Refining a nanobody against a Rhodococcus antibiotic biosynthesis monooxygenase

The surface covered by this nanobody spanned helix, strand and loop regions of an antibiotic biosynthesis monooxygenase from an unclassified Rhodococcus, mixing aromatic side chains with charged ones. All structures and outcomes here were computed, and none was tested experimentally.

Target sequence: MTATNTTIGYIVFHYPTQGRTSDLTHRVETAVAALRSTSGCITADSWVTPDDDAVVATGRWQSEEALEASFATCREQGVDFHFDERERQPRRTFKLRPTTHSDCP

Starting nanobody: EVQLVESGGGLVQPGGSLRLSCVGSGRNFGLYWMGWYRQAPGQEPEFLARIWGGRFIEYADSVKGRFTISRDLAKSTVYLQMDYLKPEDTAVYYCNAQDELTLGEAWGQGTQVTVSS

Co-folded model of the target and the binder:
Amino acid sequence: MTATNTTIGYIVFHYPTQGRTSDLTHRVETAVAALRSTSGCITADSWVTPDDDAVVATGRWQSEEALEASFATCREQGVDFHFDERERQPRRTFKLRPTTHSDCP
Amino acid sequence: EVQLVESGGGLVQPGGSLRLSCVGSGRNFGLYWMGWYRQAPGQEPEFLARIWGGRFIEYADSVKGRFTISRDLAKSTVYLQMDYLKPEDTAVYYCNAQDELTLGEAWGQGTQVTVSS
């Protein structure tokens, strides 16, 4: 079995302060839209978990370098990634490598 | 993307104190985990403390109660106050920043702390 890892997955959990899920979701949606427009971003999407416990961003990039460049570009453009009173705890962020058995019809 | 410069190291007697500073450059400094590590010759690097957002602080058990991490977000600076220093604290001390969104890291060049009579 040969694994070729040229793409990188990405997931970040944001934990909204009680009553701030809508505000946080709008910010994450705006950030995801901006990231989606950058070179090297394959996909970027946002989600809310059941019971509004987390606002999640997911994505795939052509490379780790491309992912880092996308965030740098968006920060330069003024996209809001700030941690503030909308979030109750630190984000959890994962970079992910593909697997060879990830089938879901 | 972020550059870090440590200062405040030096020679100190056992039982003494030092305050290390780490000045960061770059936009969005408040989005980084800022931390301190040390390495003595022939040893593995040792985590000491980290801080994020001015509210979330972690310490290694080996320094808890003697070392205090803090930050000044307006000055893009993180500090390590080291009290009751022992010869065993002799090492090069490194500042670290980790971008909590990309997980990218930056390291300072280190500052020498020597605890000796």

Numbering ran sequentially along each chain, without an antibody scheme. The nanobody's third binding loop, CDR3, made backbone hydrogen bonds to target strand residues Y10, T93 and K95, and salt bridges to R75 and R91. CDR2 laid aromatic rings against target loop residues F83, Q89 and P90, while CDR1 reached R75, F81 and H82. Each variant was built on and compared with the template, the best design so far.

L31Y/E100R was predicted to bind more weakly. In CDR1, L31 had touched target F81 and H82, while E100 in CDR3 had paired with target R91. Reversing that charge probably introduced repulsion, although no reliable pose emerged to separate the replacements.

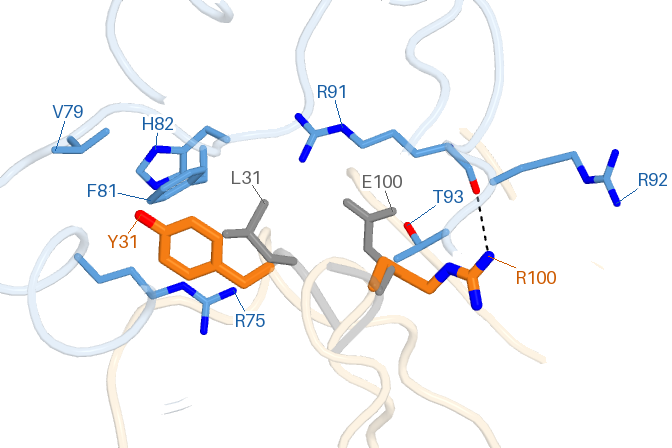
L31Y/E100R near target F81, H82 and R91, with old side chains gray, new ones orange and target residues blue. Dashes in these pictures mark polar contacts in a single prediction; some don't hold up in repeat predictions, and the text doesn't count them.

With N28T/D99N, the modelled interface deteriorated. Both original residues had met target R75, N28 through packing and D99 through a salt bridge. The new contacts were uncertain, but neutral asparagine could not have kept that charge pairing.

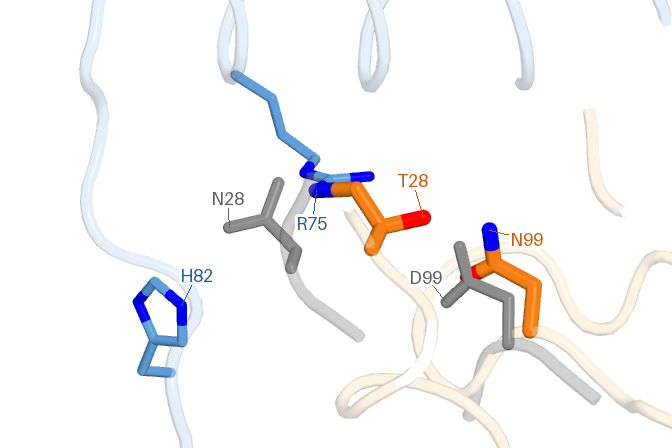
N28T/D99N beside target R75 and H82.

D99N/L101I was predicted to bind far more weakly and could not be placed reliably. Besides removing the same charge, it reshaped L101, which had rested against target F71 and F81. Isoleucine, branching nearer the backbone, may have fitted those rings poorly.

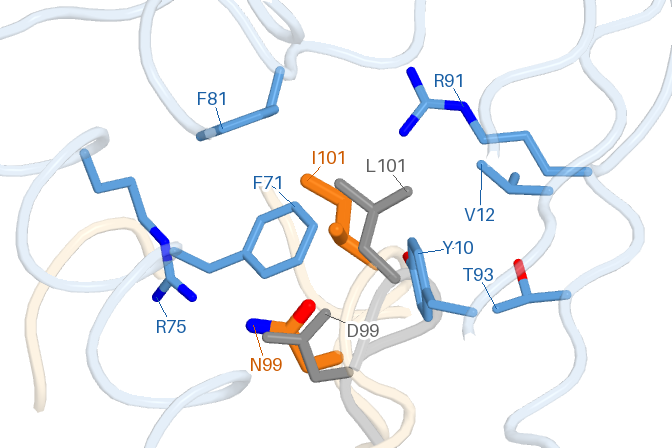
D99N/L101I among target Y10, F71, R75 and F81.

The modelled interface deteriorated sharply with R27P/T102S, leaving no dependable pose. Binder R27 had only grazed the target helix, whereas T102 had nestled against its L67 and F71. Serine's missing methyl group could have cost packing, and proline could have constrained CDR1.

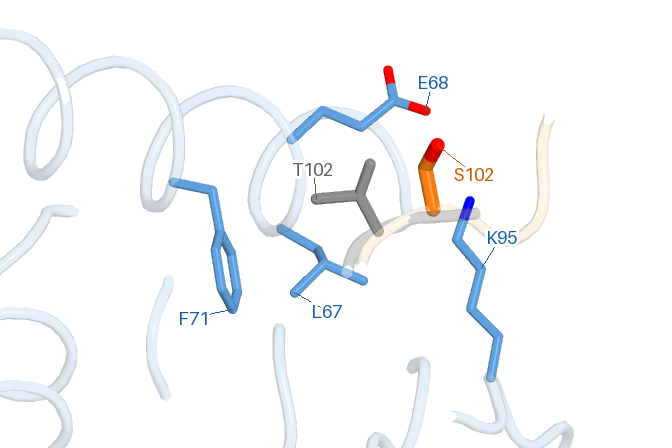
T102S beside target L67, F71 and K95.

R27A/Y32L/F56N gave much weaker predicted binding. Binder R27 and Y32 had made marginal contacts, but F56 had covered target F83, Q89 and P90. Exchanging its ring for a small amide was a plausible cause, with no trustworthy pose to confirm it.

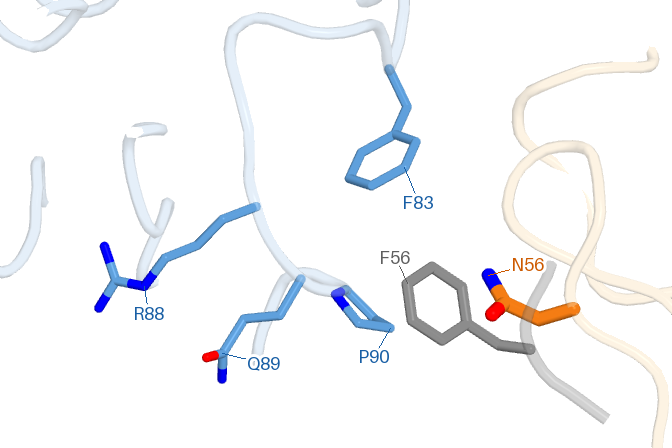
F56N beside target F83, Q89 and P90.

W52M/F56S/L101F was predicted to bind more weakly. It removed both CDR2 rings that had lain against target F83 and P90, and enlarged the side chain facing F71 and F81. Either lost packing or crowding could have contributed, as its placement remained uncertain.

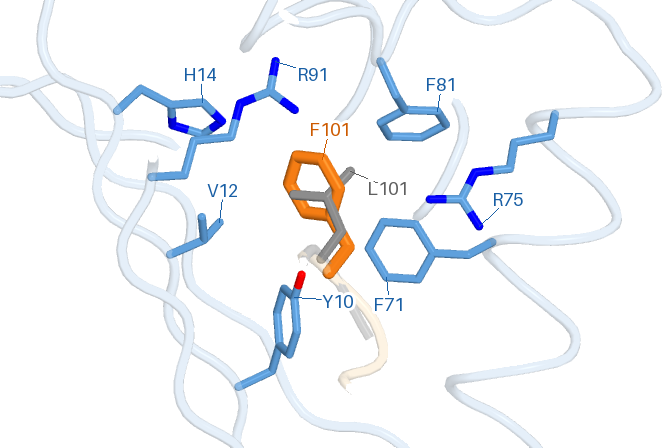
L101F among target Y10, F71 and F81.

For N28Y/F56G/L101V, the modelled interface deteriorated greatly, and the new contacts were unresolved. Glycine left no side chain to cover target P90, valine may have fallen short of F71 and F81, and tyrosine added bulk where N28 had met target R75.

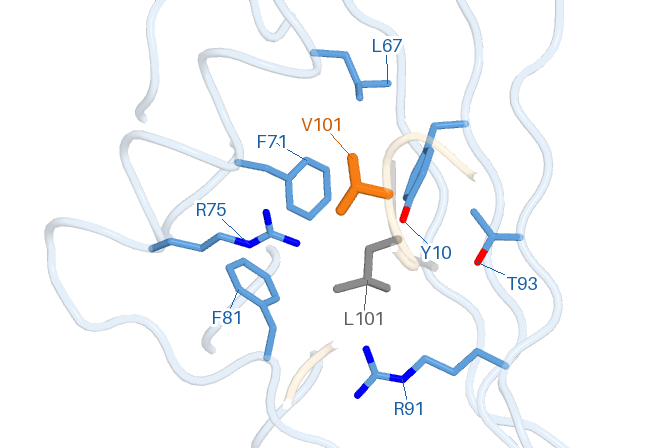
L101V among target Y10, F71 and F81.

Y32I/E100D/L103M left predicted binding essentially unchanged, so the template stayed. The shorter D100 kept the salt bridge to target R91 and the backbone bond to T93. M103 lay against target T93 and K95 as leucine had, and binder position 32 remained marginal. Preserving charge and nonpolar bulk apparently sufficed.

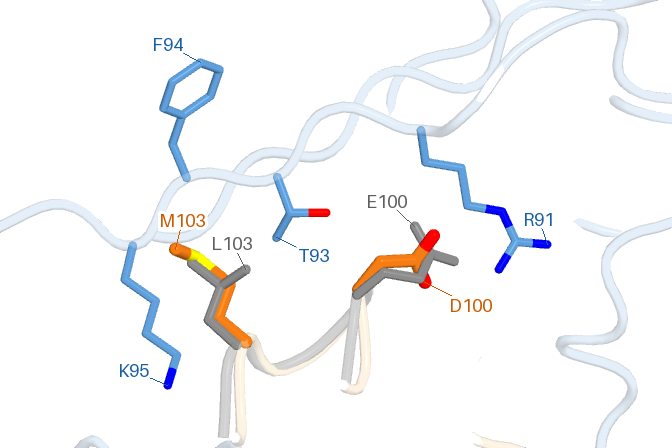
E100D/L103M beside target R91, T93 and K95.

With W52Y/G104Q, the modelled interface improved, and this variant became the template. Y52 kept contact with target P90, though not F83. In CDR3, Q104 packed against and hydrogen-bonded to target E68, where glycine had made no lasting contact. An amide donor suited that acid and may have explained the gain, but neither replacement was tested alone.

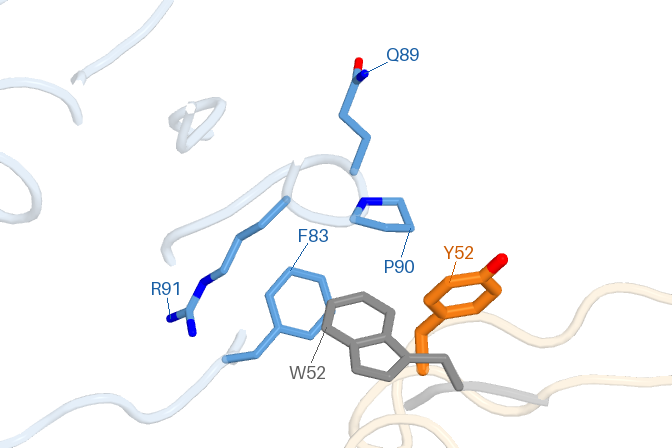
W52Y beside target F83 and P90.

N28K/Y52L/F56T was predicted to bind more weakly. K28 lost a faint contact with target R75, and L52 touched target F83 instead of P90. Where F56 had spanned target F83, R88, Q89 and P90, threonine reached only P90, suggesting that smaller side chains covered this loop less well.

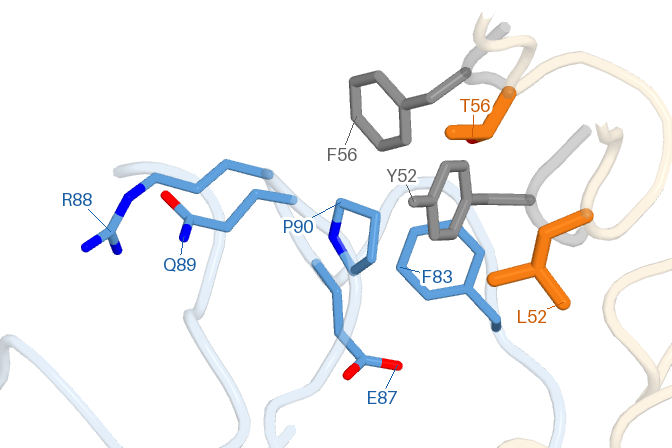
Y52L/F56T along target F83, R88, Q89 and P90.

F56Y/L101E/T102R made the modelled interface deteriorate severely, with no credible pose. Binder L101 and T102 had occupied the hydrophobic patch of target L67, F71 and F81. Burying charges there would probably have been costly, while the effect of the added hydroxyl at binder position 56 remained unknown.

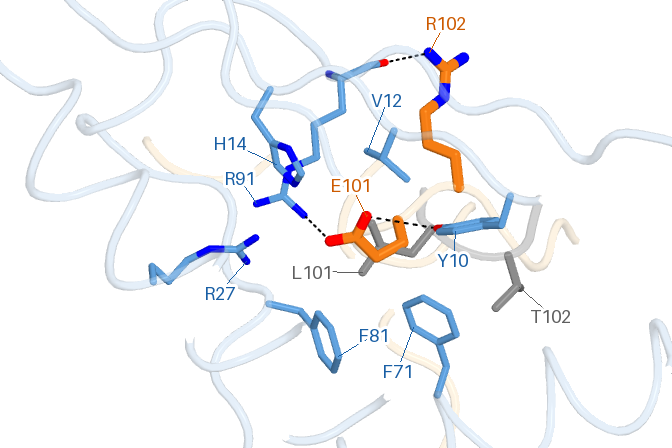
L101E/T102R among target Y10, F71 and F81.

G30W/L31F/Y32D/G54D was predicted to bind more tightly and became the template. Only W30 gained steady contacts among the replaced residues, laying its broad ring against target R75 and H82. Elsewhere, binder N28 gained hydrogen bonds to target R75 and E76, and E100 gained one to the target T93 backbone. However, the salt bridge to R91 and the hydrogen bond to E68 were lost. Closer engagement of CDR1 may have outweighed those losses.

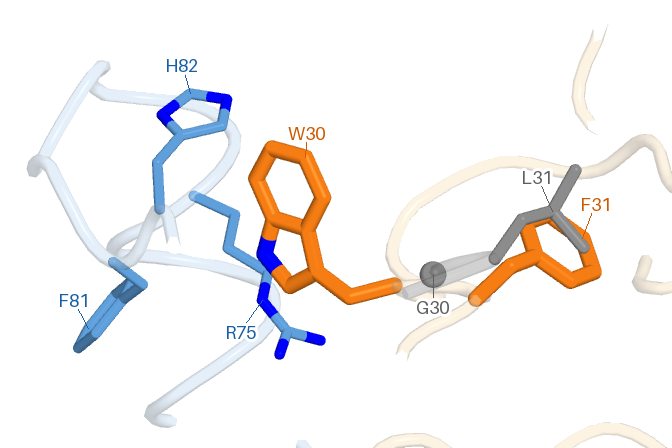
G30W/L31F near target R75, F81 and H82.

The modelled interface improved with N28T/F29S/D32Y, which was carried forward as the template. The restored Y32 met target F83, which aspartate had not, while T28 gave up asparagine's helix contacts and S29 made none. Binder W30 traded target H82 for A72, and E100 regained its salt bridge to target R91. Aromatic packing and charge pairing possibly compensated for the lost hydrogen bonds.

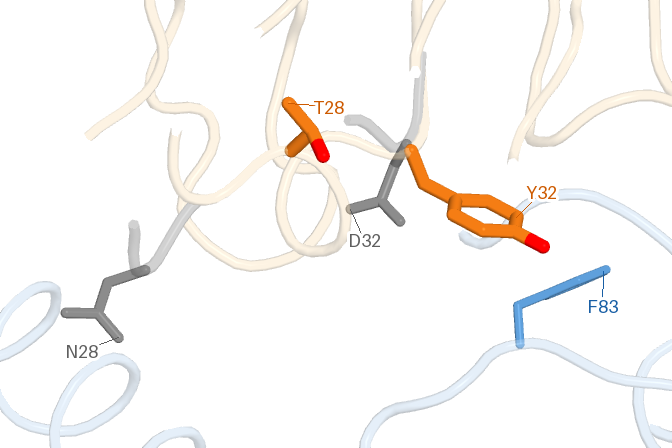
N28T/D32Y with target F83, the old binder laid onto the new pose.

F56L/L101T was predicted to bind far more weakly. Both residues kept their partners, so their own contacts did not explain the drop. The pose shifted, however: despite new contacts with target R91 and E85, binder W33 left P90, T102 left L67, and E100 lost its backbone bond to T93. The smaller side chains may have seated the nanobody differently.

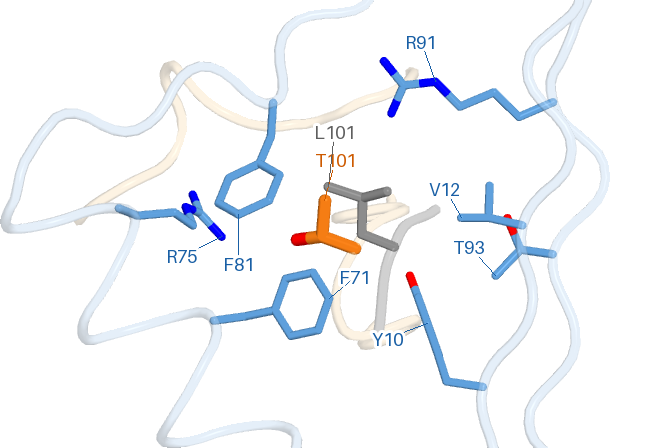
L101T among target Y10, F71 and F81.

With S29L/W30G/Q98R/Q104E, the modelled interface deteriorated. W30's packing against target A72 and R75 gave way to glancing R75 contacts from G30 and L29, while binder R98 found no steady partner. Q104 had again been hydrogen-bonded to target E68 in the template, and glutamate put like charges together there. Lost packing and repulsion were both plausible causes.

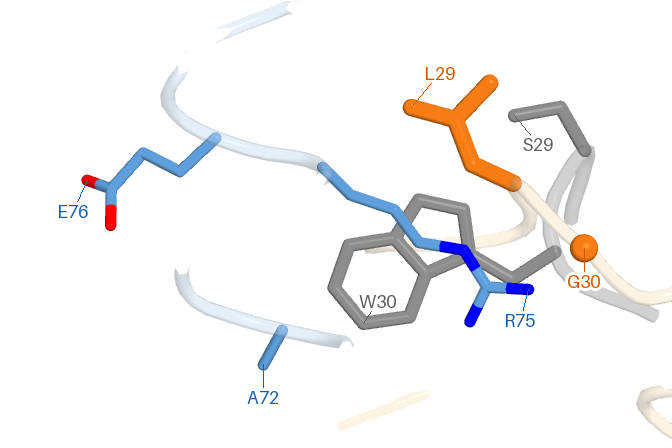
S29L/W30G beside target A72, R75 and E76.

R27N/Y52Q/E100Q gave much weaker predicted binding. It removed the template's salt bridges from R27 to target E76 and from E100 to target R91, although the backbone bond to T93 survived. Y52 had by then covered target F83 and P90, but glutamine reached only F83, and W30 also lost target A72. These losses probably added up.

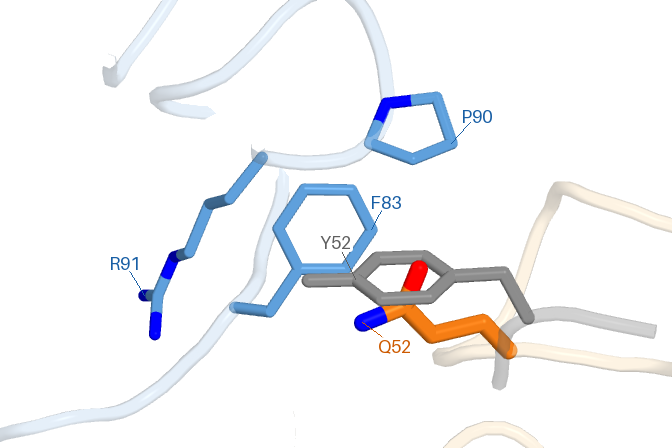
Y52Q beside target F83, P90 and R91.

For W30D/L101W/Q104Y, the modelled interface deteriorated greatly and no reliable pose remained. Aspartate removed the ring covering target A72 and R75, and tyrosine replaced the amide bonded to E68. Tryptophan may have been too large for leucine's place against target F71 and F81.

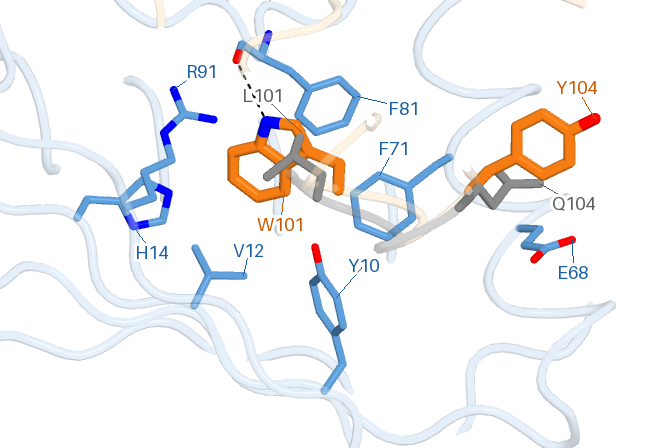
L101W/Q104Y among target Y10, E68, F71 and F81.

W30Y/F56G/E100Q was predicted to bind far more weakly. Its contacts could not be established, but it shrank the ring facing the target helix, deleted the one covering F83 and P90, and neutralized the partner of R91. Any of these could have contributed.

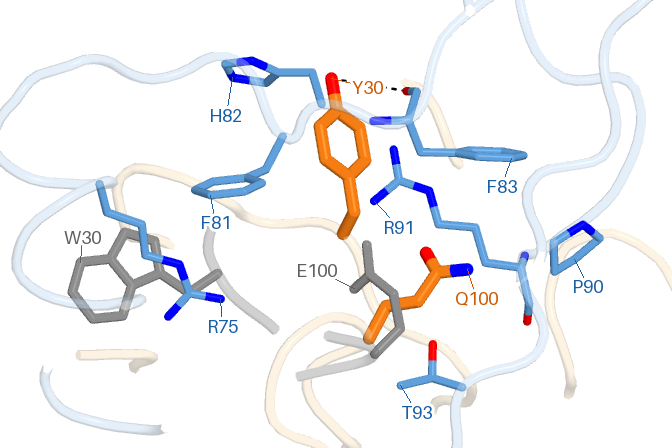
W30Y/E100Q near target R75, R91 and T93.

The best design overall was the template produced by N28T/F29S/D32Y. It differed from the start by N28T/F29S/G30W/L31F/W52Y/G54D/G104Q, had a confidently modelled interface, and was predicted to bind far more tightly than the starting nanobody.

Final nanobody: EVQLVESGGGLVQPGGSLRLSCVGSGRTSWFYWMGWYRQAPGQEPEFLARIYGDRFIEYADSVKGRFTISRDLAKSTVYLQMDYLKPEDTAVYYCNAQDELTLQEAWGQGTQVTVSS

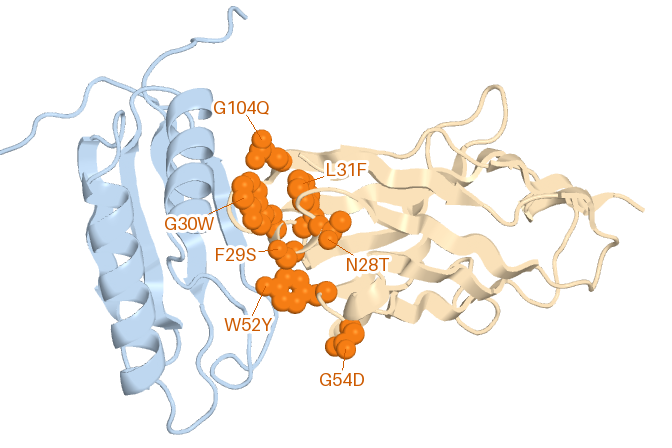
The final complex, with the target pale blue, the binder pale orange and side chains that differ from the start as orange spheres.

The predictions favored a CDR3 that kept its backbone bonds to the target strands, with L101 and T102 on the hydrophobic patch around target F71 and leucine or methionine at 103. They also favored complementary polar partners: binder D99 for target R75, an acid at 100 for target R91, R27 for target E76, and neutral Q104 for target E68. Around this core they preferred aromatic side chains, with W30 on the target helix and Y32, W33, Y52 and F56 over target F83 and P90. Because replacements always came in groups, individual contributions remained inferences. Still, the predictions argued against removing the acids at 99 and 100, placing an acid opposite target E68, stripping the CDR2 rings, or resizing or charging binder positions 101 and 102.